# A nanobody against acetylglutamate kinase

A glutamate on a helix near the N-terminus of an Actinomycetota acetylglutamate kinase is the most distinctive residue of this site, with several neighbouring nanobody residues gathered around it. Every structure and binding outcome described here comes from computer prediction, and none has been measured.

Target sequence: MIVIKYGGNALPNVDSNDPVLEAIADAFLDGEQIVLVHGGGPQIDKALEEKNLVSEKIAGYRVTDSQVFEVVQSVLSGTVLRSIVNYLIGSEVNAVGLSAADGGLIRAEKFKPVVDGKQVDIGFVGQVAEVNPMILESLITEGYLPVISPVATDADGVGFNINADLVAGAIGGALRADCVIFLTDVDGIYRNWPDETSHIDEITIDELKQIAPSFSEGMIPKVAAAINAIDSGAFAVRITNGTDLAAVLDALDDQGGTLVSA

Starting nanobody: QVQLVESGGGLVQAGGSLRLSCAASGLTFSNYPLGWFRQAPGKEREFVAAISRRGNTLYADSVKGRFTISRDNSKNTQYLQMNSLKPEDTAVYYCAAARRFSRRGMRNALYWGQGTQVTVSS

Folding the sequences together gives this model.
Amino acid sequence: MIVIKYGGNALPNVDSNDPVLEAIADAFLDGEQIVLVHGGGPQIDKALEEKNLVSEKIAGYRVTDSQVFEVVQSVLSGTVLRSIVNYLIGSEVNAVGLSAADGGLIRAEKFKPVVDGKQVDIGFVGQVAEVNPMILESLITEGYLPVISPVATDADGVGFNINADLVAGAIGGALRADCVIFLTDVDGIYRNWPDETSHIDEITIDELKQIAPSFSEGMIPKVAAAINAIDSGAFAVRITNGTDLAAVLDALDDQGGTLVSA
Amino acid sequence: QVQLVESGGGLVQAGGSLRLSCAASGLTFSNYPLGWFRQAPGKEREFVAAISRRGNTLYADSVKGRFTISRDNSKNTQYLQMNSLKPEDTAVYYCAAARRFSRRGMRNALYWGQGTQVTVSS
């Protein structure tokens, strides 16, 4: 079984010809067991702009007050989630849209980044405290494709936005996925981005951890997501270019990009 | 019943063009991803091009920019337009219909044609 982190740059619809979602749908119909976790950064940014909401950023994190969070949740679990599910249903896939809170899948806790030696309050931004994969196991066994928005709740029922890569890794870990596939804007992990000759085809988790401090700023989040997924229990991670249909088809065939193995 | 029949192969000089056709009987192409594979003497069959049910296309690197796959569901036919042909393109070309638009699905296609010879002379 595989977990795919999908971050489309445009919203799919039934009249849209989204080659990546078509490939995922056909892999599922061919018998692959799939959980799909989606992002929505560009769609969130557009919705905030349309509402004239300005969100502060501290050390790269969007400060998310209750007003901003309402938009984030509506975009992720409403607009984006529904569009992906509708596309997959139109492709004859038994898709089920959930948030990461549904069925107790992920318990969130508030994320408090440390900036200049002090914890900073960035609002309704969370991290994964616990994963309870039983709802996903049940849906997969019954022949469904779960589609997961990266919004979860804490023990008190307070909602948080969680980084979609971390949600995908945590789910992949708890399900003991054969692979967590991150569809990104690059062809994989590079030792010296953007030098194409520095592309890593395959690497073990131990080797990746040893060289992790040497990566450029653009590679750090991808490396961290891969390490998190494998440390959580996934057998492998593949990072590839989600804007390239050939790369996506290769990834679904256990080829290409950067393979990180446990 | 299911029969895929290729046509349009032959001998052509390097730099020339050919258009391969594949017609089906006993199968409705609109329900299937379609593709072309080729096999040169002494080599294994290799992927050339594919087209999904929705018209999304994929090409082998060796033919990208020179070959174009298309489909006409109303005629139950697919096509491979081959331009700027090279001696390395010499092979038997096979039409295929797959269950799914995937690498594995195309390699393990449900239906294959008998093949048509393409020979590119220098």
């Amino acid at each position: 079984m595989i977990v795919i982190k999908y971050g489309g740059n445009a919203l799919p619809n039934v009249d849209s010809n989204d080659p990546v979602l078509e490939a995922i749908a056909d892999a599922f119909l061919d018998g692959e067991q799939i959980v799909l976790v989606h992002g929505g950064g560009p769609q969130i940014d557009k919705a905030l702009e349309e509402k004239n909401l300005v969100s502060e950023k501290i050390a790269g994190y969007r400060v998310t007050d209750s007003q901003v969070f309402e938009v984030v949740q509506s975009v992720l679990s409403g607009t984006v989630l529904r569009s992906i599910v509708n596309y997959l249903i139109g492709s004859e896939v038994n898709a089920v849209g959930l948030s990461a809170a549904d069925g107790g899948l992920i318990r969130a806790e508030k994320f408090k980044p440390v900036v200049d030696g002090k914890q900073v309050d960035i609002g309704f931004v969370g991290q994964v405290a616990e994963v309870n994969p039983m709802i996903l196991e049940s849906l997969i066994t019954e022949g469904y494709l779960p589609v997961i928005s990266p919004v979860a709740t804490d023990a008190d029922g307070v909602g948080f936005n969680i980084n979609a890569d971390l949600v995908a890794g945590a789910i992949g870990g708890a399900l003991r996925a054969d692979c967590v596939i991150f569809l990104t804007d690059v062809d994989g992990i590079y030792r010296n981005w953007p030098d194409e000759t520095s592309h890593i085809d395959e690497i073990t988790i131990d080797e990746l951890k040893q060289i992790a401090p040497s990566f450029s700023e653009g590679m750090i989040p991808k490396v961290a997501a891969a390490i998190n997924a494998i440390d959580s229990g996934a057998f492998a991670v593949r990072i590839t270019n989600g804007t390239d249909l050939a790369a996506v088809l290769d990834a679904l065939d256990d080829q290409g990009g950067t393979l990180v193995s446990a | 019943q299911v029969q895929l029949v290729e046509s349009g192969g032959g001998l052509v000089q390097a730099g020339g063009s050919l258009r391969l056709s594949c017609a089906a009987s006993g199968l409705t192409f609109s329900n299937y991803p379609l593709g072309w594979f080729r096999q040169a003497p002494g080599k294994e069959r290799e992927f050339v091009a594919a087209i999904s049910r929705r018209g999304n296309t994929l090409y082998a690197d060796s033919v990208k920019g020179r070959f174009t796959i298309s489909r006409d569901n109303s005629k139950n036919t697919q096509y491979l337009q081959m331009n700027s042909l090279k001696p390395e393109d010499t092979a038997v070309y096979y039409c295929a219909a797959a269950r799914r638009f995937s690498r594995r699905g195309m390699r393990n296609a449900l239906y294959w044609g008998q093949g048509t010879q393409v020979t590119v002379s220098s």

Numbering runs sequentially along each chain and follows no antibody scheme. The glutamate is the target's Glu22, which forms hydrogen bonds with Ser52, Arg54 and Asn56 of the binder's CDR2. The binder's CDR3 lies across the target's Asp26, Asp30, Asp250 and Asp253 and the leucines among them. Each mutant is compared with the parent sequence, the best design up to that point.

## The CDR2 turn and neighbouring CDR1

After p.Arg54Gly, the predicted affinity for the target is far lower. In the parent sequence, the binder's Arg54 makes backbone hydrogen bonds to the target's Asn17 and Glu22, while its side chain rests against Glu22 and Tyr87 and hydrogen-bonds to Ser91. The mutant cannot be placed reliably on the target. Glycine keeps the backbone groups, but its flexibility and lack of a side chain may leave them poorly positioned.

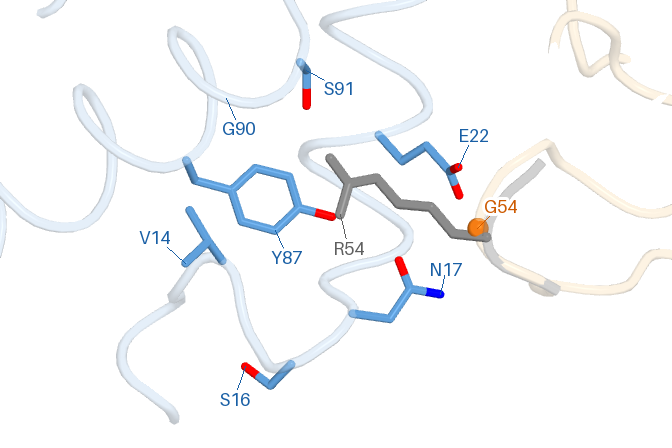
The p.Arg54Gly edit near the target's Asn17, Glu22, Tyr87 and Ser91, with the old side chain in gray, the new residue in orange and target residues in blue. Only one of the repeated predictions is pictured each time, with dashes for its possible hydrogen bonds; only those that persist from model to model count as bonds in the text.

The sequence containing p.Phe29Ile is predicted to bind the target more tightly. Neither residue at this CDR1 position keeps up a contact with the target, although the binder's Arg100 gains a salt bridge to the target's Asp30. The effect is presumably indirect, perhaps through the way the loops settle together. This mutant becomes the parent sequence.

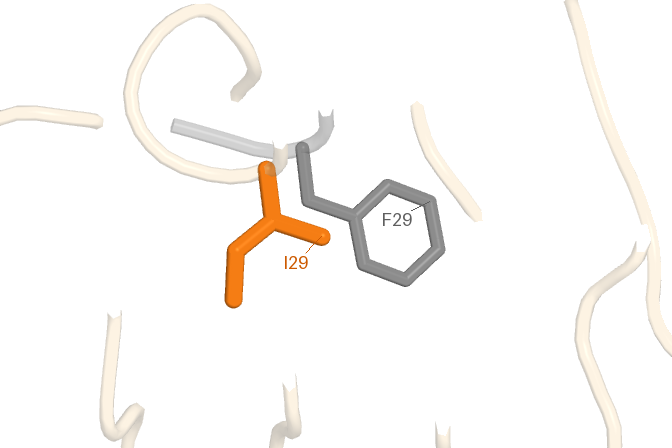
The p.Phe29Ile edit, with no target residue close enough to be drawn.

Our model estimates that p.Arg54Asp greatly diminishes binding. The arginine's contacts around the target's Glu22 vanish, and the binder adopts another pose, in which Asp54 forms a salt bridge with the target's Arg176. Repulsion between the new carboxylate and Glu22 is a plausible cause. The edit is dropped despite its new ion pair.

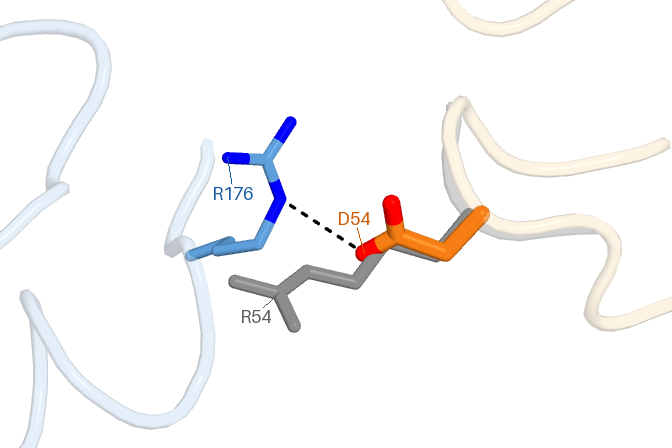
The p.Arg54Asp edit beside the target's Arg176, with the old binder laid onto the new pose.

With p.Arg54Gly, now in the Ile29 background, the binder may well bind far less avidly, according to the prediction. The arginine's links to the target's Asn17, Glu22, Tyr87 and Ser91 again give way to an uncertain placement. The CDR1 edit evidently does not compensate, and Arg54 stays.

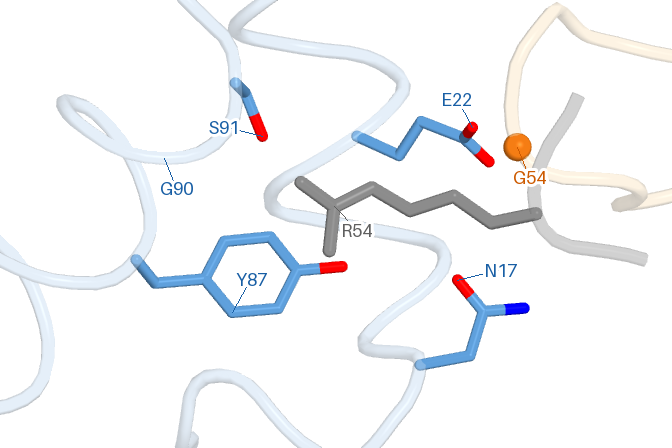
The p.Arg54Gly edit among the target's Asn17, Glu22, Tyr87, Gly90 and Ser91.

## Around the target's Asp26 and Asp30

If p.Phe101Leu were made, predicted binding would probably be compromised. The binder's Phe101, in CDR3, lays its ring against the target's Leu245 and makes a backbone hydrogen bond to Asp26. Leucine loses both contacts and touches the target's Leu249 instead.

The surrounding loop changes partners too. The binder's Arg100 and Ser102 gain polar links to the target's Asp253, and Ser102 reaches Leu249, but the binder's Arg103 loses its contact with Leu249 and its salt bridge to Asp250. Hydrophobicity alone seems insufficient, and the ring's size and shape may keep CDR3 in register. Phe101 is retained.

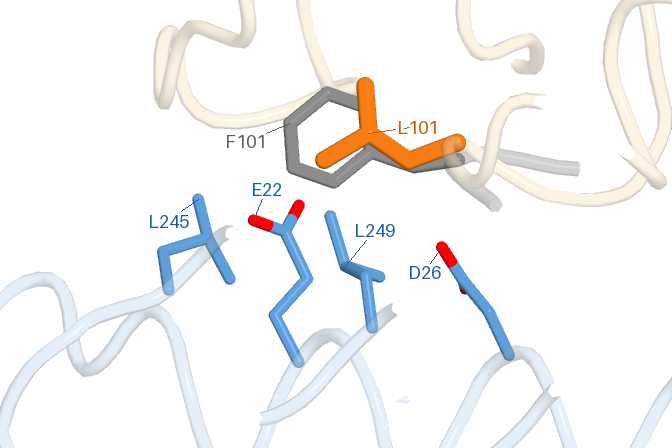
The p.Phe101Leu edit near the target's Glu22, Asp26, Leu245 and Leu249.

After p.Phe101Ser, the computed affinity is much lower. The phenylalanine's contacts with the target's Asp26 and Leu245 are lost, and no dependable arrangement of the complex emerges. A small polar side chain cannot cover a leucine surface, which may explain why serine fares worse than leucine.

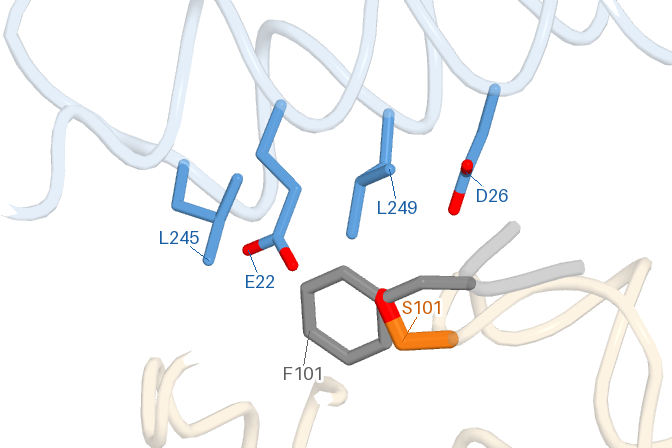
The p.Phe101Ser edit near the target's Asp26, Leu245 and Leu249, with the mutant laid onto the earlier design's pose.

The sequence containing p.Arg53Phe is expected to bind far more loosely. From CDR2, the binder's Arg53 forms a salt bridge with the target's Asp26, whereas the phenylalanine mutant has no convincing binding position. A rigid, neutral ring probably leaves that carboxylate without a suitable partner. The parent sequence stands.

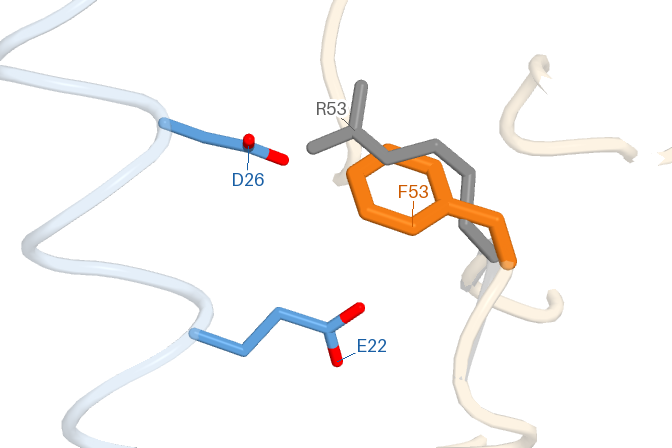
The p.Arg53Phe edit near the target's Glu22 and Asp26, with the mutant laid onto the earlier design's pose.

Our model estimates that p.Arg100Phe greatly boosts binding. In the parent sequence, the binder's Arg100 lies against the target's Asp30 and forms a salt bridge with it. Phenylalanine spreads across Asp26, Leu29 and Asp30. Meanwhile the binder's Arg104 takes over the salt bridge to Asp30, and its Arg54 gains a hydrogen bond to the target's Tyr87.

The ring probably shields Leu29 and the carbon portions of the aspartates from water, at little electrostatic cost because another arginine supplies the charge. The same substitution thus has opposite predicted effects at positions 53 and 100. This mutant becomes the parent sequence.

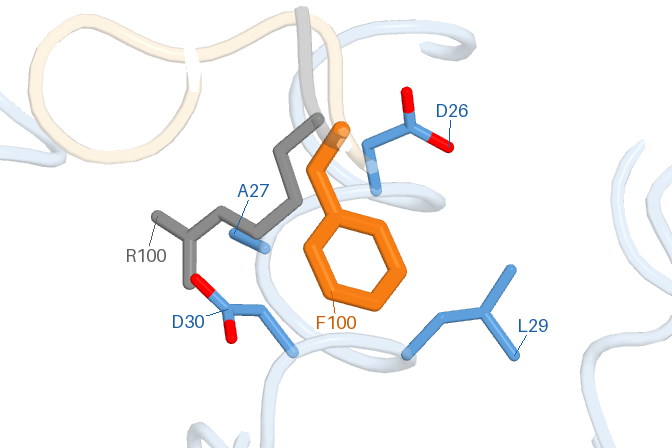
The p.Arg100Phe edit against the target's Asp26, Ala27, Leu29 and Asp30.

## The Glu22 surface and the Asp250 helix

With p.Arg54Asp in this background, the model suggests that the binder may well bind far less avidly. The parent's Arg54 now hydrogen-bonds to the target's Tyr87 and the backbone of Val14, in addition to its earlier partners. Asp54 has no lasting target contact, and the pose changes. Charge repulsion near the target's Glu22 again fits the result, and the edit is discarded.

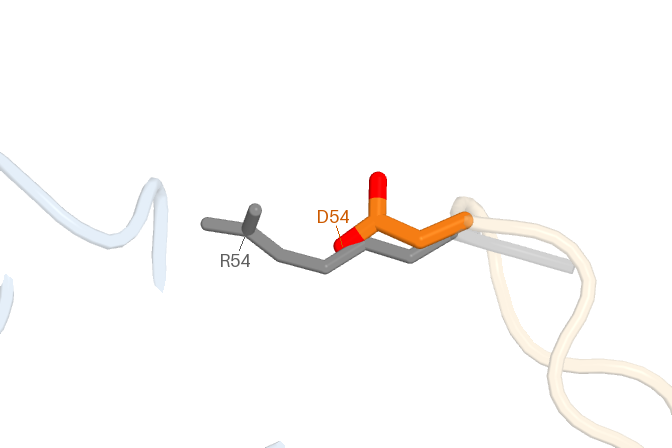
The p.Arg54Asp edit, with the old binder laid onto the new pose and no target residue near enough to be drawn.

If p.Arg103Pro were made, binding would probably be severely compromised, the model indicates. The binder's Arg103 stretches over the target's Leu249 and Asp253, forms a salt bridge with Asp250 and hydrogen-bonds to the backbone of Ala246. Proline ends up against the target's Glu92 in a different pose. It removes charge and reach while restricting the CDR3 backbone, and any of these changes could be responsible. Arg103 stays.

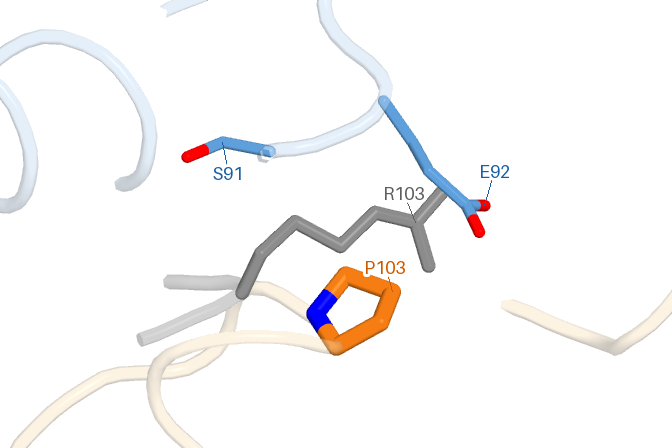
The p.Arg103Pro edit near the target's Ser91 and Glu92, with the old binder laid onto the new pose.

After p.Arg54Tyr, the modelled affinity is far lower. The arginine's network around the target's Glu22 disappears as the binder relocates, leaving Tyr54 against the target's Met1 and hydrogen-bonded to the backbone of Leu175. Tyrosine is large and can donate a hydrogen bond, but its stiff ring may not fit where a flexible arginine does.

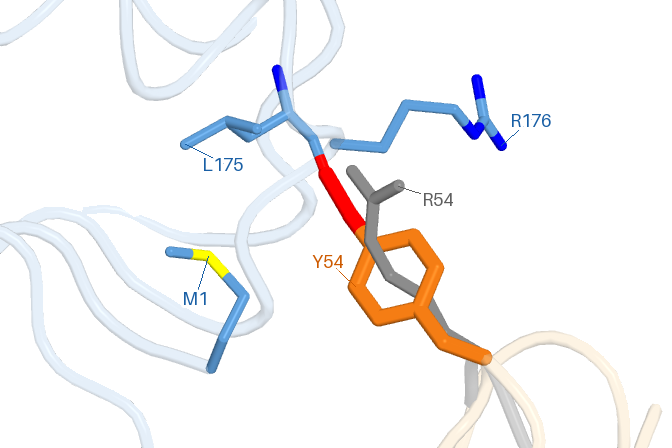
The p.Arg54Tyr edit near the target's Met1, Leu175 and Arg176, with the old binder laid onto the new pose.

The sequence containing p.Asn56Lys is predicted to bind much more loosely. The binder's Asn56 hydrogen-bonds to the target's Asn17 and Glu22 and nestles against Pro19, while the lysine mutant yields no trustworthy complex. A positive charge might seem suited to an acidic site, but lysine is longer and cannot both donate and accept hydrogen bonds as an amide does. Geometry appears to outweigh charge here.

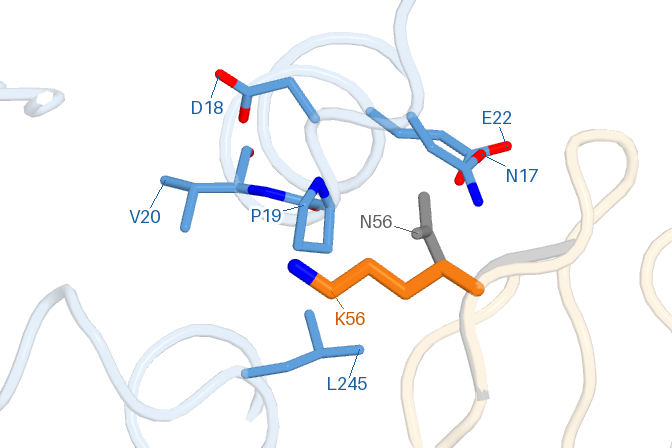
The p.Asn56Lys edit near the target's Asn17, Pro19 and Glu22, with the mutant laid onto the earlier design's pose.

Our model estimates that p.Ser52Asp sharply diminishes binding. The binder's Ser52 hydrogen-bonds to the target's Glu22, whereas Asp52 only grazes the target's Gln33 in an altered pose. Replacing a hydroxyl donor with a carboxylate probably turns attraction into repulsion. The parent sequence is unchanged.

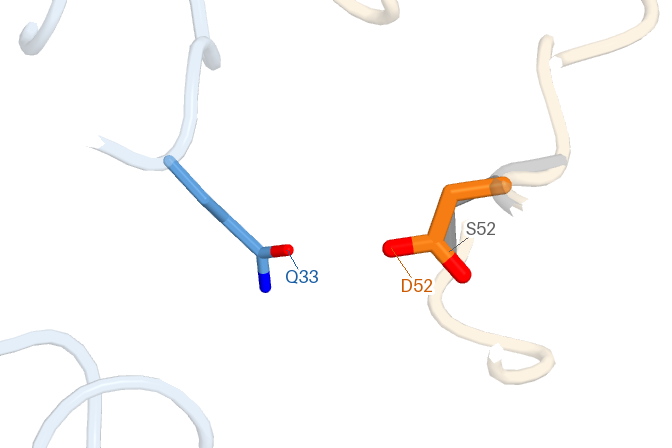
The p.Ser52Asp edit near the target's Gln33, with the old binder laid onto the new pose.

With p.Leu58Val, the binder may well bind more avidly, by the model's estimate. Both leucine and valine at this CDR2 position sit against the target's Ala246 and Leu249, so the contacts do not explain the gain. The shorter, β-branched side chain may fit more comfortably or steady its strand. This mutant becomes the parent sequence.

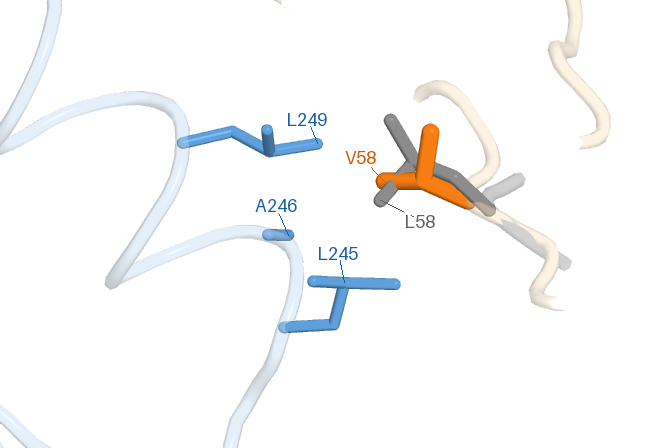
The p.Leu58Val edit beside the target's Leu245, Ala246 and Leu249.

If p.Arg54Asn were made, predicted binding would probably be almost untouched. Asparagine gives up the arginine's contacts with the target's Tyr87 and Ser91, but preserves the backbone hydrogen bonds to Asn17 and Glu22. It also stays against Glu22 and adds a hydrogen bond to it.

Neither positive charge nor length therefore seems essential, at least in this background. Set beside glycine, aspartate and tyrosine, the result suggests a need for a non-acidic, non-aromatic polar side chain that supports the turn's backbone contacts. With no clear gain, the parent sequence keeps Arg54.

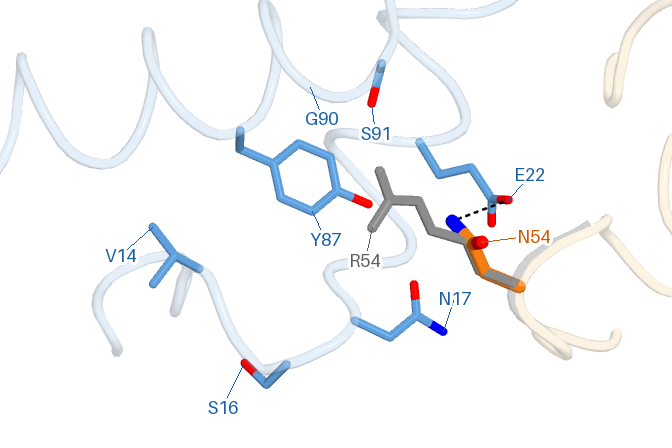
The p.Arg54Asn edit near the target's Asn17, Glu22, Tyr87 and Ser91.

## The whole interface

The best design carries p.Phe29Ile, p.Leu58Val and p.Arg100Phe. It is predicted to bind far better than the starting nanobody, and its interface is modelled with confidence.

Final sequence: QVQLVESGGGLVQAGGSLRLSCAASGLTISNYPLGWFRQAPGKEREFVAAISRRGNTVYADSVKGRFTISRDNSKNTQYLQMNSLKPEDTAVYYCAAARFFSRRGMRNALYWGQGTQVTVSS

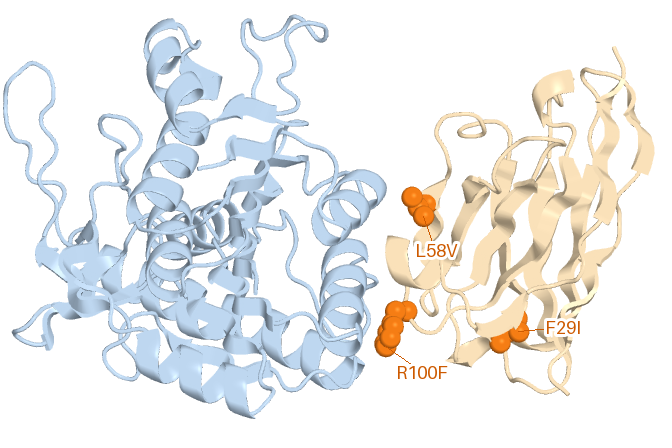
The whole final complex, with the target in pale blue, the binder in pale orange and the side chains that differ from the start as orange spheres.

Around the target's Asn17 and Glu22, the predictions favor precise hydrogen bonding from CDR2: serine at binder position 52, arginine or asparagine at 54, and asparagine at 56. For the target's aspartates they favor arginines, with Arg53 paired to Asp26 and Arg103 to Asp250. The binder's Arg104 and Arg107 also pair with Asp30 and Asp253, although neither is tested by an edit.

Over the nonpolar patches, the predictions favor phenylalanine at binder position 100 for the target's Leu29, phenylalanine at 101 for Leu245 and Leu249, and a compact valine at 58 for Ala246 and Leu249. Isoleucine at binder position 29 appears to help indirectly.

The changes to avoid in the binder, by these predictions, are aspartate at 52 or 54, glycine or tyrosine at 54, phenylalanine at 53, lysine at 56, leucine or serine at 101, and proline at 103.